# Fitting a nanobody to a rhodanese-related sulfurtransferase

A glutamate projects from a helix of the rhodanese-related sulfurtransferase of *Owenweeksia hongkongensis*, placing a negative charge beside a hydrophobic patch. The starting nanobody is modelled across both.

Target sequence: MFRLTKNKITLKIYNMKKLVYLMFPMLVFMASCGAQSTGDKDVTVAEAREMIKDDKVVIIDVRTPEEYEKGHLEGATLINFFGDDFDQKIAELPKDQEYLVYCHSGNRSGKAVKKMEEAGFTNTHNMTGGWSSWSAEVESKK

Starting nanobody: QVQLQESGGGLVQPGGSLRLSCAASGTISRLNFMGWYRQAPGKERELVASILSRRRTYYAESVEGRFTISRDNVKNTLYLQMNSLKPEDTAMYYCRDINYNSWGQGTQVTVSS

Modelled complex:
Amino acid sequence: MFRLTKNKITLKIYNMKKLVYLMFPMLVFMASCGAQSTGDKDVTVAEAREMIKDDKVVIIDVRTPEEYEKGHLEGATLINFFGDDFDQKIAELPKDQEYLVYCHSGNRSGKAVKKMEEAGFTNTHNMTGGWSSWSAEVESKK
Amino acid sequence: QVQLQESGGGLVQPGGSLRLSCAASGTISRLNFMGWYRQAPGKERELVASILSRRRTYYAESVEGRFTISRDNVKNTLYLQMNSLKPEDTAMYYCRDINYNSWGQGTQVTVSS
């Protein structure tokens, strides 16, 4: 069970992602590929399925409305990456909330996550493989 | 597009309660990524509470534990139950639907002794 909150454990202690090396815990850059309190990482479809089981992650579909209507992850909220108001809609989201962001293949959502990180989001994940991989995996499993 | 109509504001004493309603009409099927903002005079509009997904809600720290956001999908209505109201909750309250980029006209809440 995830206890929460505030991960910030943080806050001042940013970026402690895994270190194989002995680093000063104050700082990060080198372990930036995994040292800090930021949870921003690409995840596979399998990892995403685990993440959504506890209902703590907010799922954002950054595809077009037409793509969304043809099928989407249950509970996903649509914010079109190519919409003129994408940046404004992202600015309205709580920055500390955990997000799982996806598109058709992972490209748009990778760009969306980067914009979100630049806007101060601290816990976002791009689902690589996107809807294409998600829907194909559902069909191949029972 | 969706059209949003708020109601339920009014004058209330500190410690009192109000329930705001936001009726959504037009092209509607989901109440996800809808929420309540408020704007006090001279201040910027701020997010108060929102339904981020089917099972996730958000509350600003200043209202957590006192306000409850909820929805009725049959009536297509979003609610904000506001308890233990304080003078600093005085503001114009707006319903917001991010999916359709829509705002309501607002309903005034005034908490005064």

Nothing here is measured: the structures are predictions, and each effect on binding reflects how a model judges the interface. Numbering runs sequentially along each chain and follows no antibody scheme.

That glutamate, target E92, forms a hydrogen bond with the binder's framework Y37 and a salt bridge with R96 in CDR3, the third binding loop. Binder F33 in CDR1 covers the patch of target V58, T77, I79 and L93, while CDR2 meets the target loop around D55 and K56. Each candidate carries binder mutations made on the incumbent, the best design so far.

## CDR2 and the hydrophobic patch

The first candidate changes R to L at position 54 and Y to L at position 58, both in CDR2, and ranks far lower than the starting design. Binder R54 forms a salt bridge with target E74, and binder Y58 rests on target P94. Leucine supplies neither a charge nor a ring, which may explain the loss, though the candidate has no reliable pose.

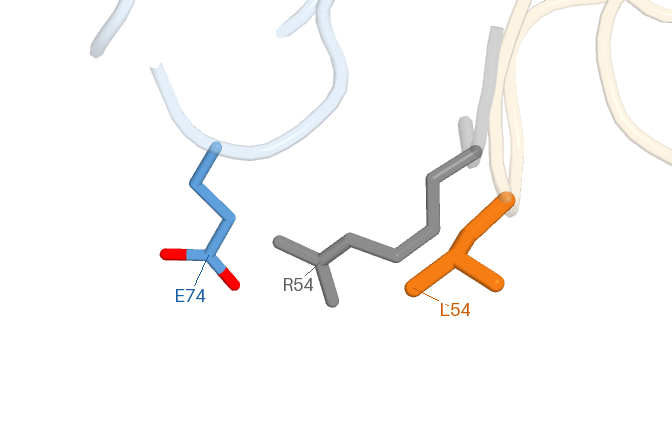
R to L at position 54 is laid onto the earlier pose near target E74, with the old side chain gray, the new one orange and the target blue. These views use one predicted model apiece and draw its polar contacts as dashes; the text goes by what most predictions agree on, which may be fewer bonds.

Changing F to L at position 33 and S to R at position 53 is computed to be strongly unfavorable. Leucine offers the patch less surface, while CDR2's S53, which has no steady partner, becomes long and charged. The model cannot place this binder with confidence, and either mutation could be responsible.

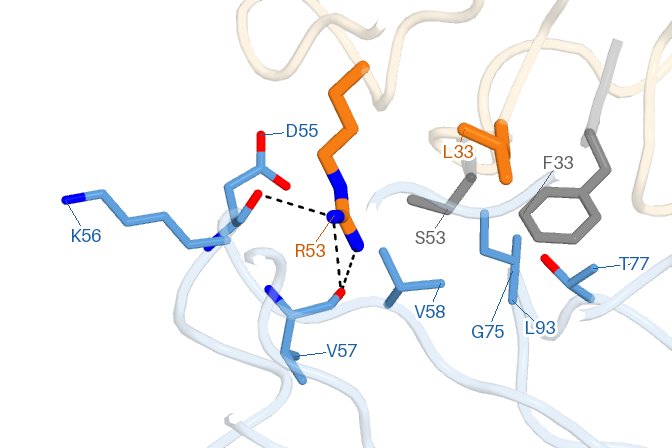
F to L at position 33 and S to R at position 53 appear with target D55, K56, V58, T77 and L93.

Next come F to Y at position 33, R to Y at position 56 and I to L at position 98, with a large negative predicted effect. In the incumbent, binder R56 lies along target D55, K56 and V58 and hydrogen-bonds to Q97, while CDR3's I98 leans on target K89 and E92. The new contacts are uncertain, but burying a tyrosine hydroxyl in the patch is one possible cost.

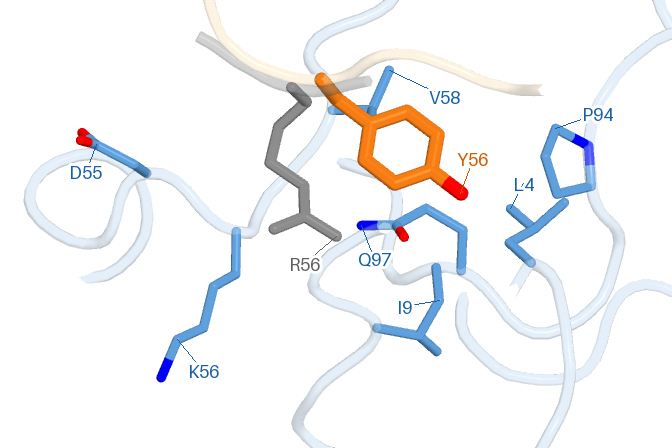
R to Y at position 56 is shown with target D55, K56, V58, P94 and Q97.

A candidate with R to S at position 56, Y to K at position 58 and N to D at position 99 ranks lower. Serine lacks arginine's reach, lysine replaces the ring on target P94, and aspartate adds charge where CDR3 only grazes target T77, L78 and K89. Lost packing is plausible, but no dependable pose confirms it.

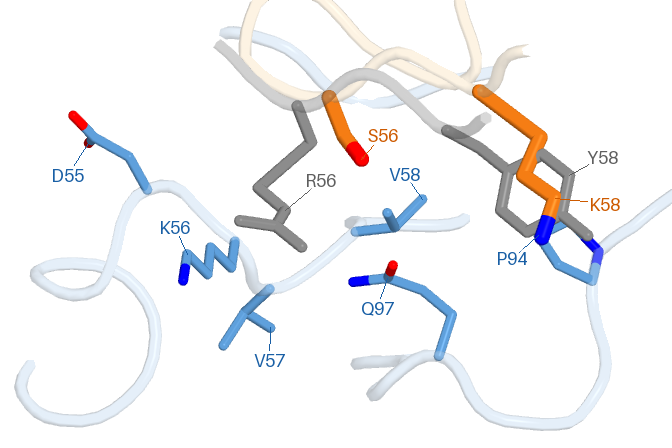
R to S at position 56 and Y to K at position 58 appear beside target D55, K56, P94 and Q97.

Combining F to N at position 33 with N to H at position 99 is predicted to diminish binding sharply. Histidine enlarges a residue that makes little contact, and asparagine puts a polar amide where a ring covers the patch. The latter seems a poor chemical match, although the binder's placement is unresolved.

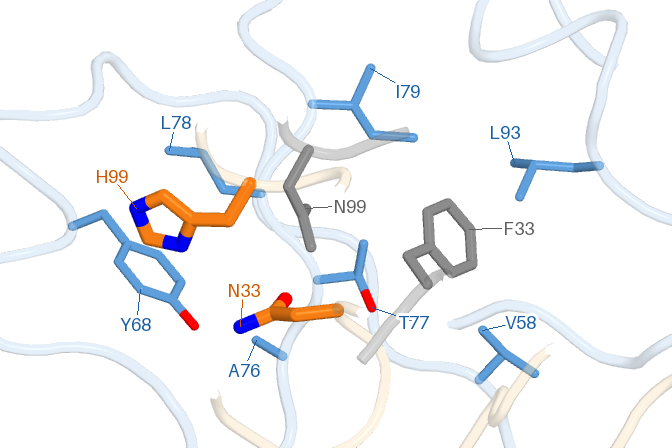
F to N at position 33 and N to H at position 99 are drawn with target V58, T77, L78, I79 and L93.

## The CDR2 and CDR3 flanks

The pair L to M at position 52 and R to S at position 55 is predicted to be very harmful. Binder L52 nestles among target V58, P94 and Q97, and binder R55 forms a salt bridge with target D55. Serine cannot keep that bridge, and flexible methionine may fit less snugly, but no trustworthy pose emerges.

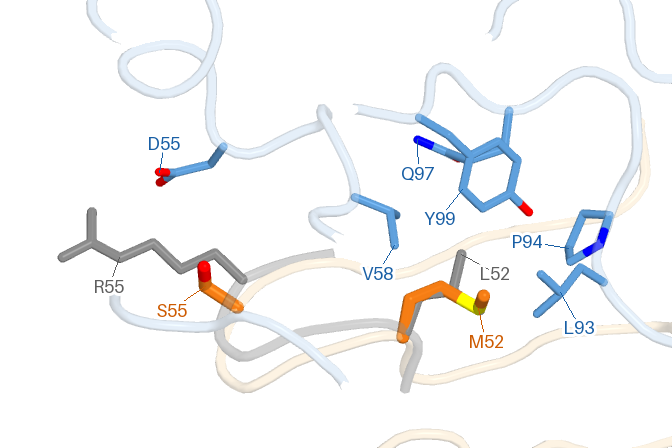
L to M at position 52 and R to S at position 55 appear with target D55, V58, P94 and Q97.

In CDR3, N to V at position 99 with N to Y at position 101 is computed to be unfavorable. Both asparagines touch the target lightly, N101 near target D85 and K89. More hydrophobic replacements may suit this polar edge less well, though their contacts cannot be assigned.

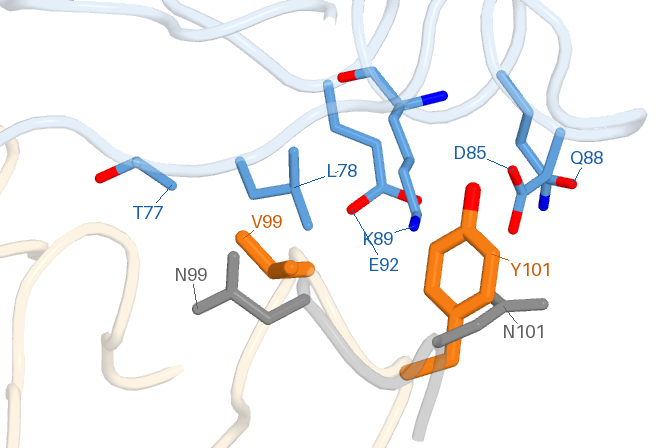
N to V at position 99 and N to Y at position 101 are shown near target T77, L78, D85 and K89.

With R to M at position 30, L to W at position 52 and R to H at position 55, the next candidate ranks far lower. It replaces the CDR1 arginine lying against target Y68 and the arginine paired with target D55, while tryptophan may crowd leucine's niche. An uncertain pose leaves the cause open, and the starting design remains the incumbent.

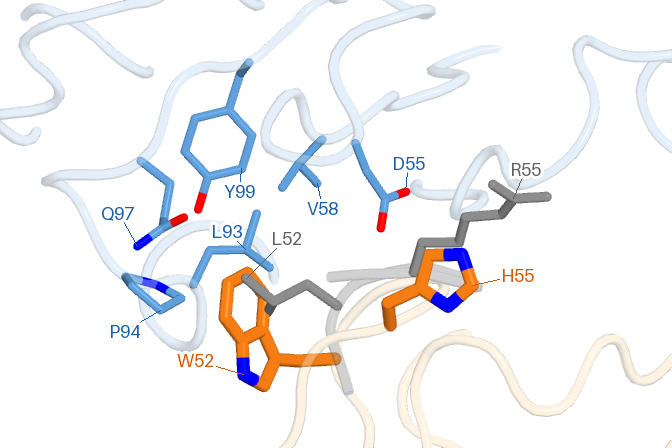
L to W at position 52 and R to H at position 55 appear among target D55, V58, P94 and Q97.

## The patch and the neighboring target backbone

Changing N to V at position 32, F to L at position 33 and R to H at position 56 is predicted to boost binding greatly. Binder N32 only brushes target G75 and T77, and V32 has no steady partner. Binder L33 keeps target T77 and I79 but gives up V58 and L93. Binder H56 trades the hydrogen bond to target Q97 for bonds to the backbone of D55 and V57.

A shorter polar side chain may let CDR2 settle against that loop, though no mutation is tested alone. L33 also occurs in the much lower-ranked candidate with R53, so its context evidently matters. All three mutations carry forward.

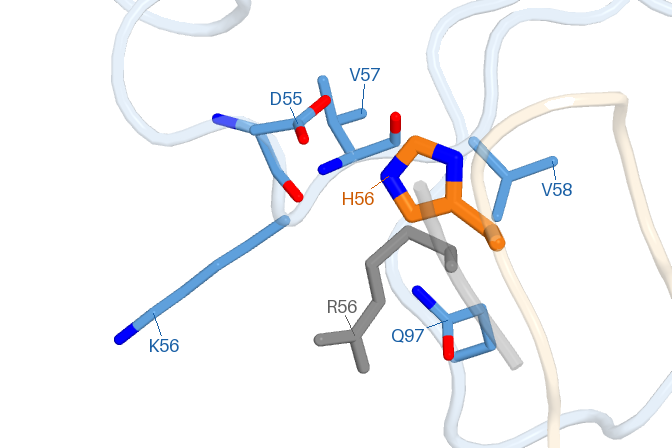
R to H at position 56 is drawn with target D55, K56, V57, V58 and Q97.

For H to N at position 56 with N to S at position 99, the predicted effect is positive. Binder N56 hydrogen-bonds to target Q97 and the K56 backbone, replacing histidine's bonds. Where N99 makes only glancing contact, binder S99 bonds to the target L78 backbone and, through its own backbone, to target K89.

The pose shifts: binder S53 gains bonds to the backbone of target D55 and K56, binder L33 exchanges target I79 for L93, and binder L52 loses a backbone bond to target T77. Small polar residues plausibly suit this exposed main chain. The candidate becomes the incumbent.

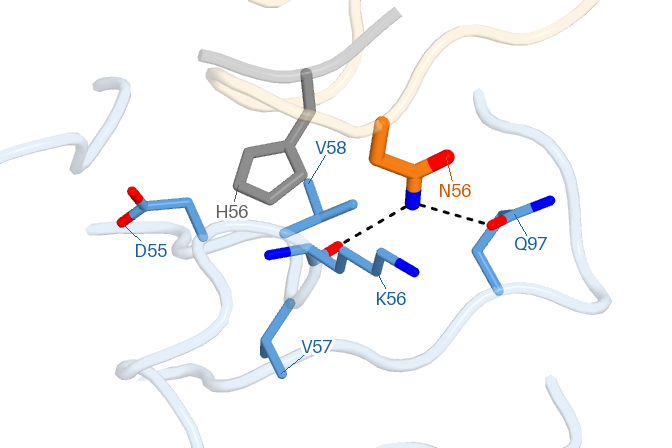
H to N at position 56 appears beside target D55, K56, V57, V58 and Q97.

Together, R to N at position 30, L to F at position 33 and S to P at position 99 are computed to be highly unfavorable. Position 30 loses its faint contacts, while binder F33 adds target V58, I60 and I79 to those leucine touches. Proline has no hydroxyl for the target L78 backbone, and the bonds from binder Y37 to target E92 and binder S53 to target K56 also vanish. Extra packing apparently does not repay the lost hydrogen bonds.

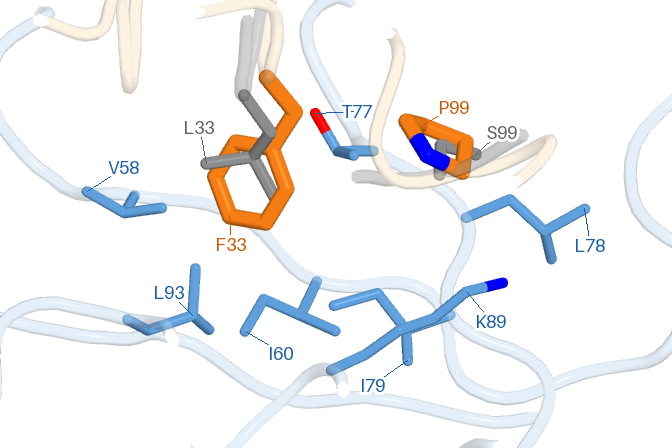
L to F at position 33 and S to P at position 99 are shown with target V58, I60, L78, I79 and K89.

Restoring starting residues through V to N at position 32, L to F at position 33 and N to R at position 56 ranks far lower. Binder N32 gains hydrogen bonds to target Y68, A76 and T77, and binder F33 adds target I79. However, the pose shifts, and binder positions 53 and 56 both release the target loop's backbone. The bulkier residues may disturb CDR2's fit, even though binder R55 regains its salt bridge.

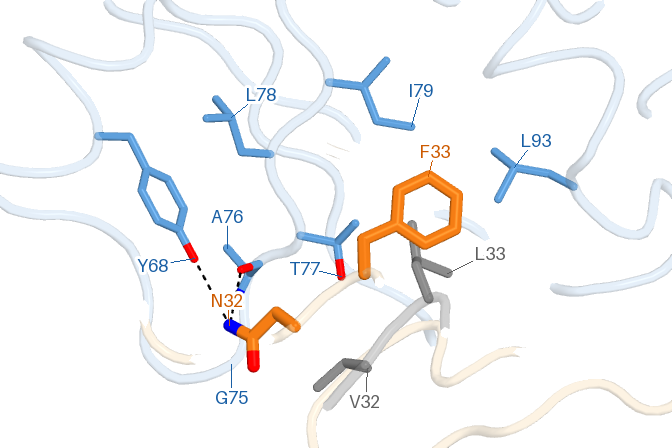
L to F at position 33 and V to N at position 32 appear with target Y68, A76, T77, I79 and L93.

The combination of L to I at position 33 and Y to Q at position 58 is predicted to be helpful. Binder I33 touches target T77 and L93 just as leucine does, while binder Q58 leaves target P94 and only skims Q97. Binder R30 now rests against target Y68 and L78, though close to the like charge of target K89. These contacts do not clearly explain the gain. Both mutations are kept.

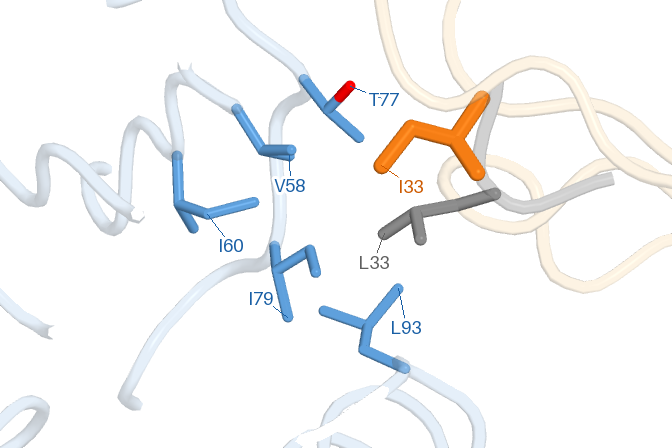
L to I at position 33 is drawn among target V58, I60, T77, I79 and L93.

## Around the rim of the patch

Changing S to R at position 29 and S to P at position 99 is predicted to be harmless, ranking about level with the incumbent, which stays. Binder S29 grazes target Y68, whereas R29 lies against target L78 in a shifted pose. Binder P99 loses serine's hydrogen bonds and touches the target only lightly. New packing may compensate, so those bonds appear dispensable in some settings.

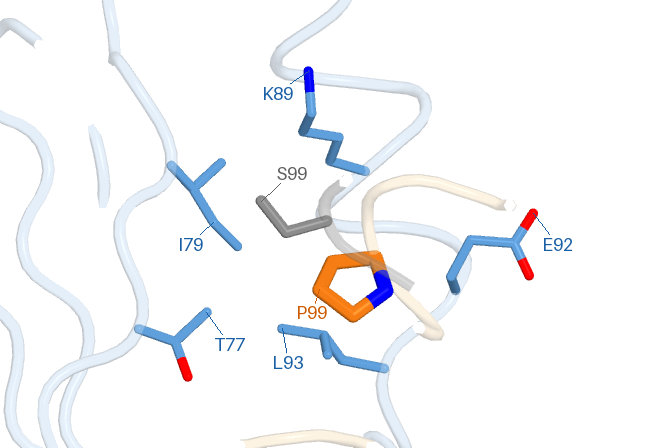
S to P at position 99 is shown near target T77, I79, K89, E92 and L93, with the old binder laid onto the new pose.

For S to A at position 53 with R to K at position 54, the predicted effect is strongly negative. Alanine lacks the hydroxyl that bonds to the backbone of target D55 and K56, and lysine scarcely reaches target D55, where arginine rests. Binder L52 also loses target V58, and binder R55 its bond to the target D54 backbone. These chemically modest mutations seem to loosen much of CDR2.

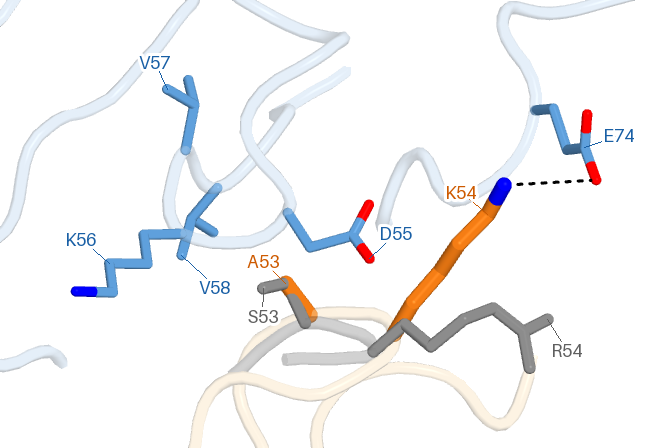
S to A at position 53 and R to K at position 54 appear with target D55, K56, V58 and E74.

Pairing L to H at position 52 with N to G at position 101 is predicted to diminish binding greatly. In the incumbent, binder L52 sits against target V58, P94 and Q97, and binder N101 hydrogen-bonds to target D85 and Q88. Histidine brings polarity to a largely nonpolar contact and glycine removes the amide, but without a reliable pose both explanations are tentative.

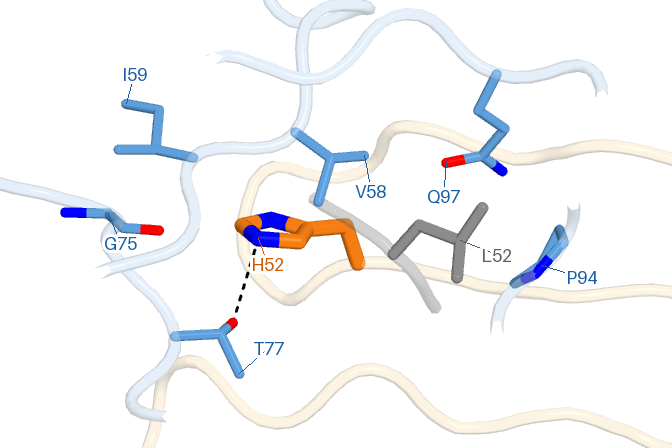
L to H at position 52 is shown beside target V58, T77, P94 and Q97.

## The whole interface

The best design overall ranks far higher than the start and has a confidently predicted interface. It differs by V32, I33, N56, Q58 and S99.

Its sequence: QVQLQESGGGLVQPGGSLRLSCAASGTISRLVIMGWYRQAPGKERELVASILSRRNTQYAESVEGRFTISRDNVKNTLYLQMNSLKPEDTAMYYCRDISYNSWGQGTQVTVSS

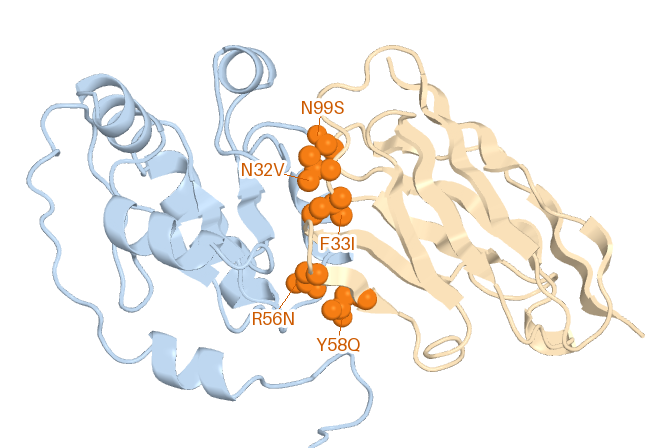
The whole final complex shows the target in pale blue and the binder in pale orange, with side chains that differ from the start as orange spheres.

The predictions favor medium-sized aliphatic side chains at the center: binder I33 against target T77 and L93, and binder L52 against target V58 and P94. Beside them, they favor small polar residues, binder S53 and N56, that hydrogen-bond to the backbone of the target loop, with binder R54 and R55 alongside target D55. Binder Y37, R96 and I98 hold target E92 through a hydrogen bond, a salt bridge and nonpolar contact, while polar S99 and N101 bond to the target nearby.

The predictions discourage returning to an aromatic ring at position 33, replacing L52, losing the hydroxyl at position 53, or removing the arginines at positions 54 and 55. Because every candidate combines mutations, these preferences are inferences. Overall, the modelled site seems to favor a CDR2 fitted closely to the target backbone over the fullest coverage of the hydrophobic patch.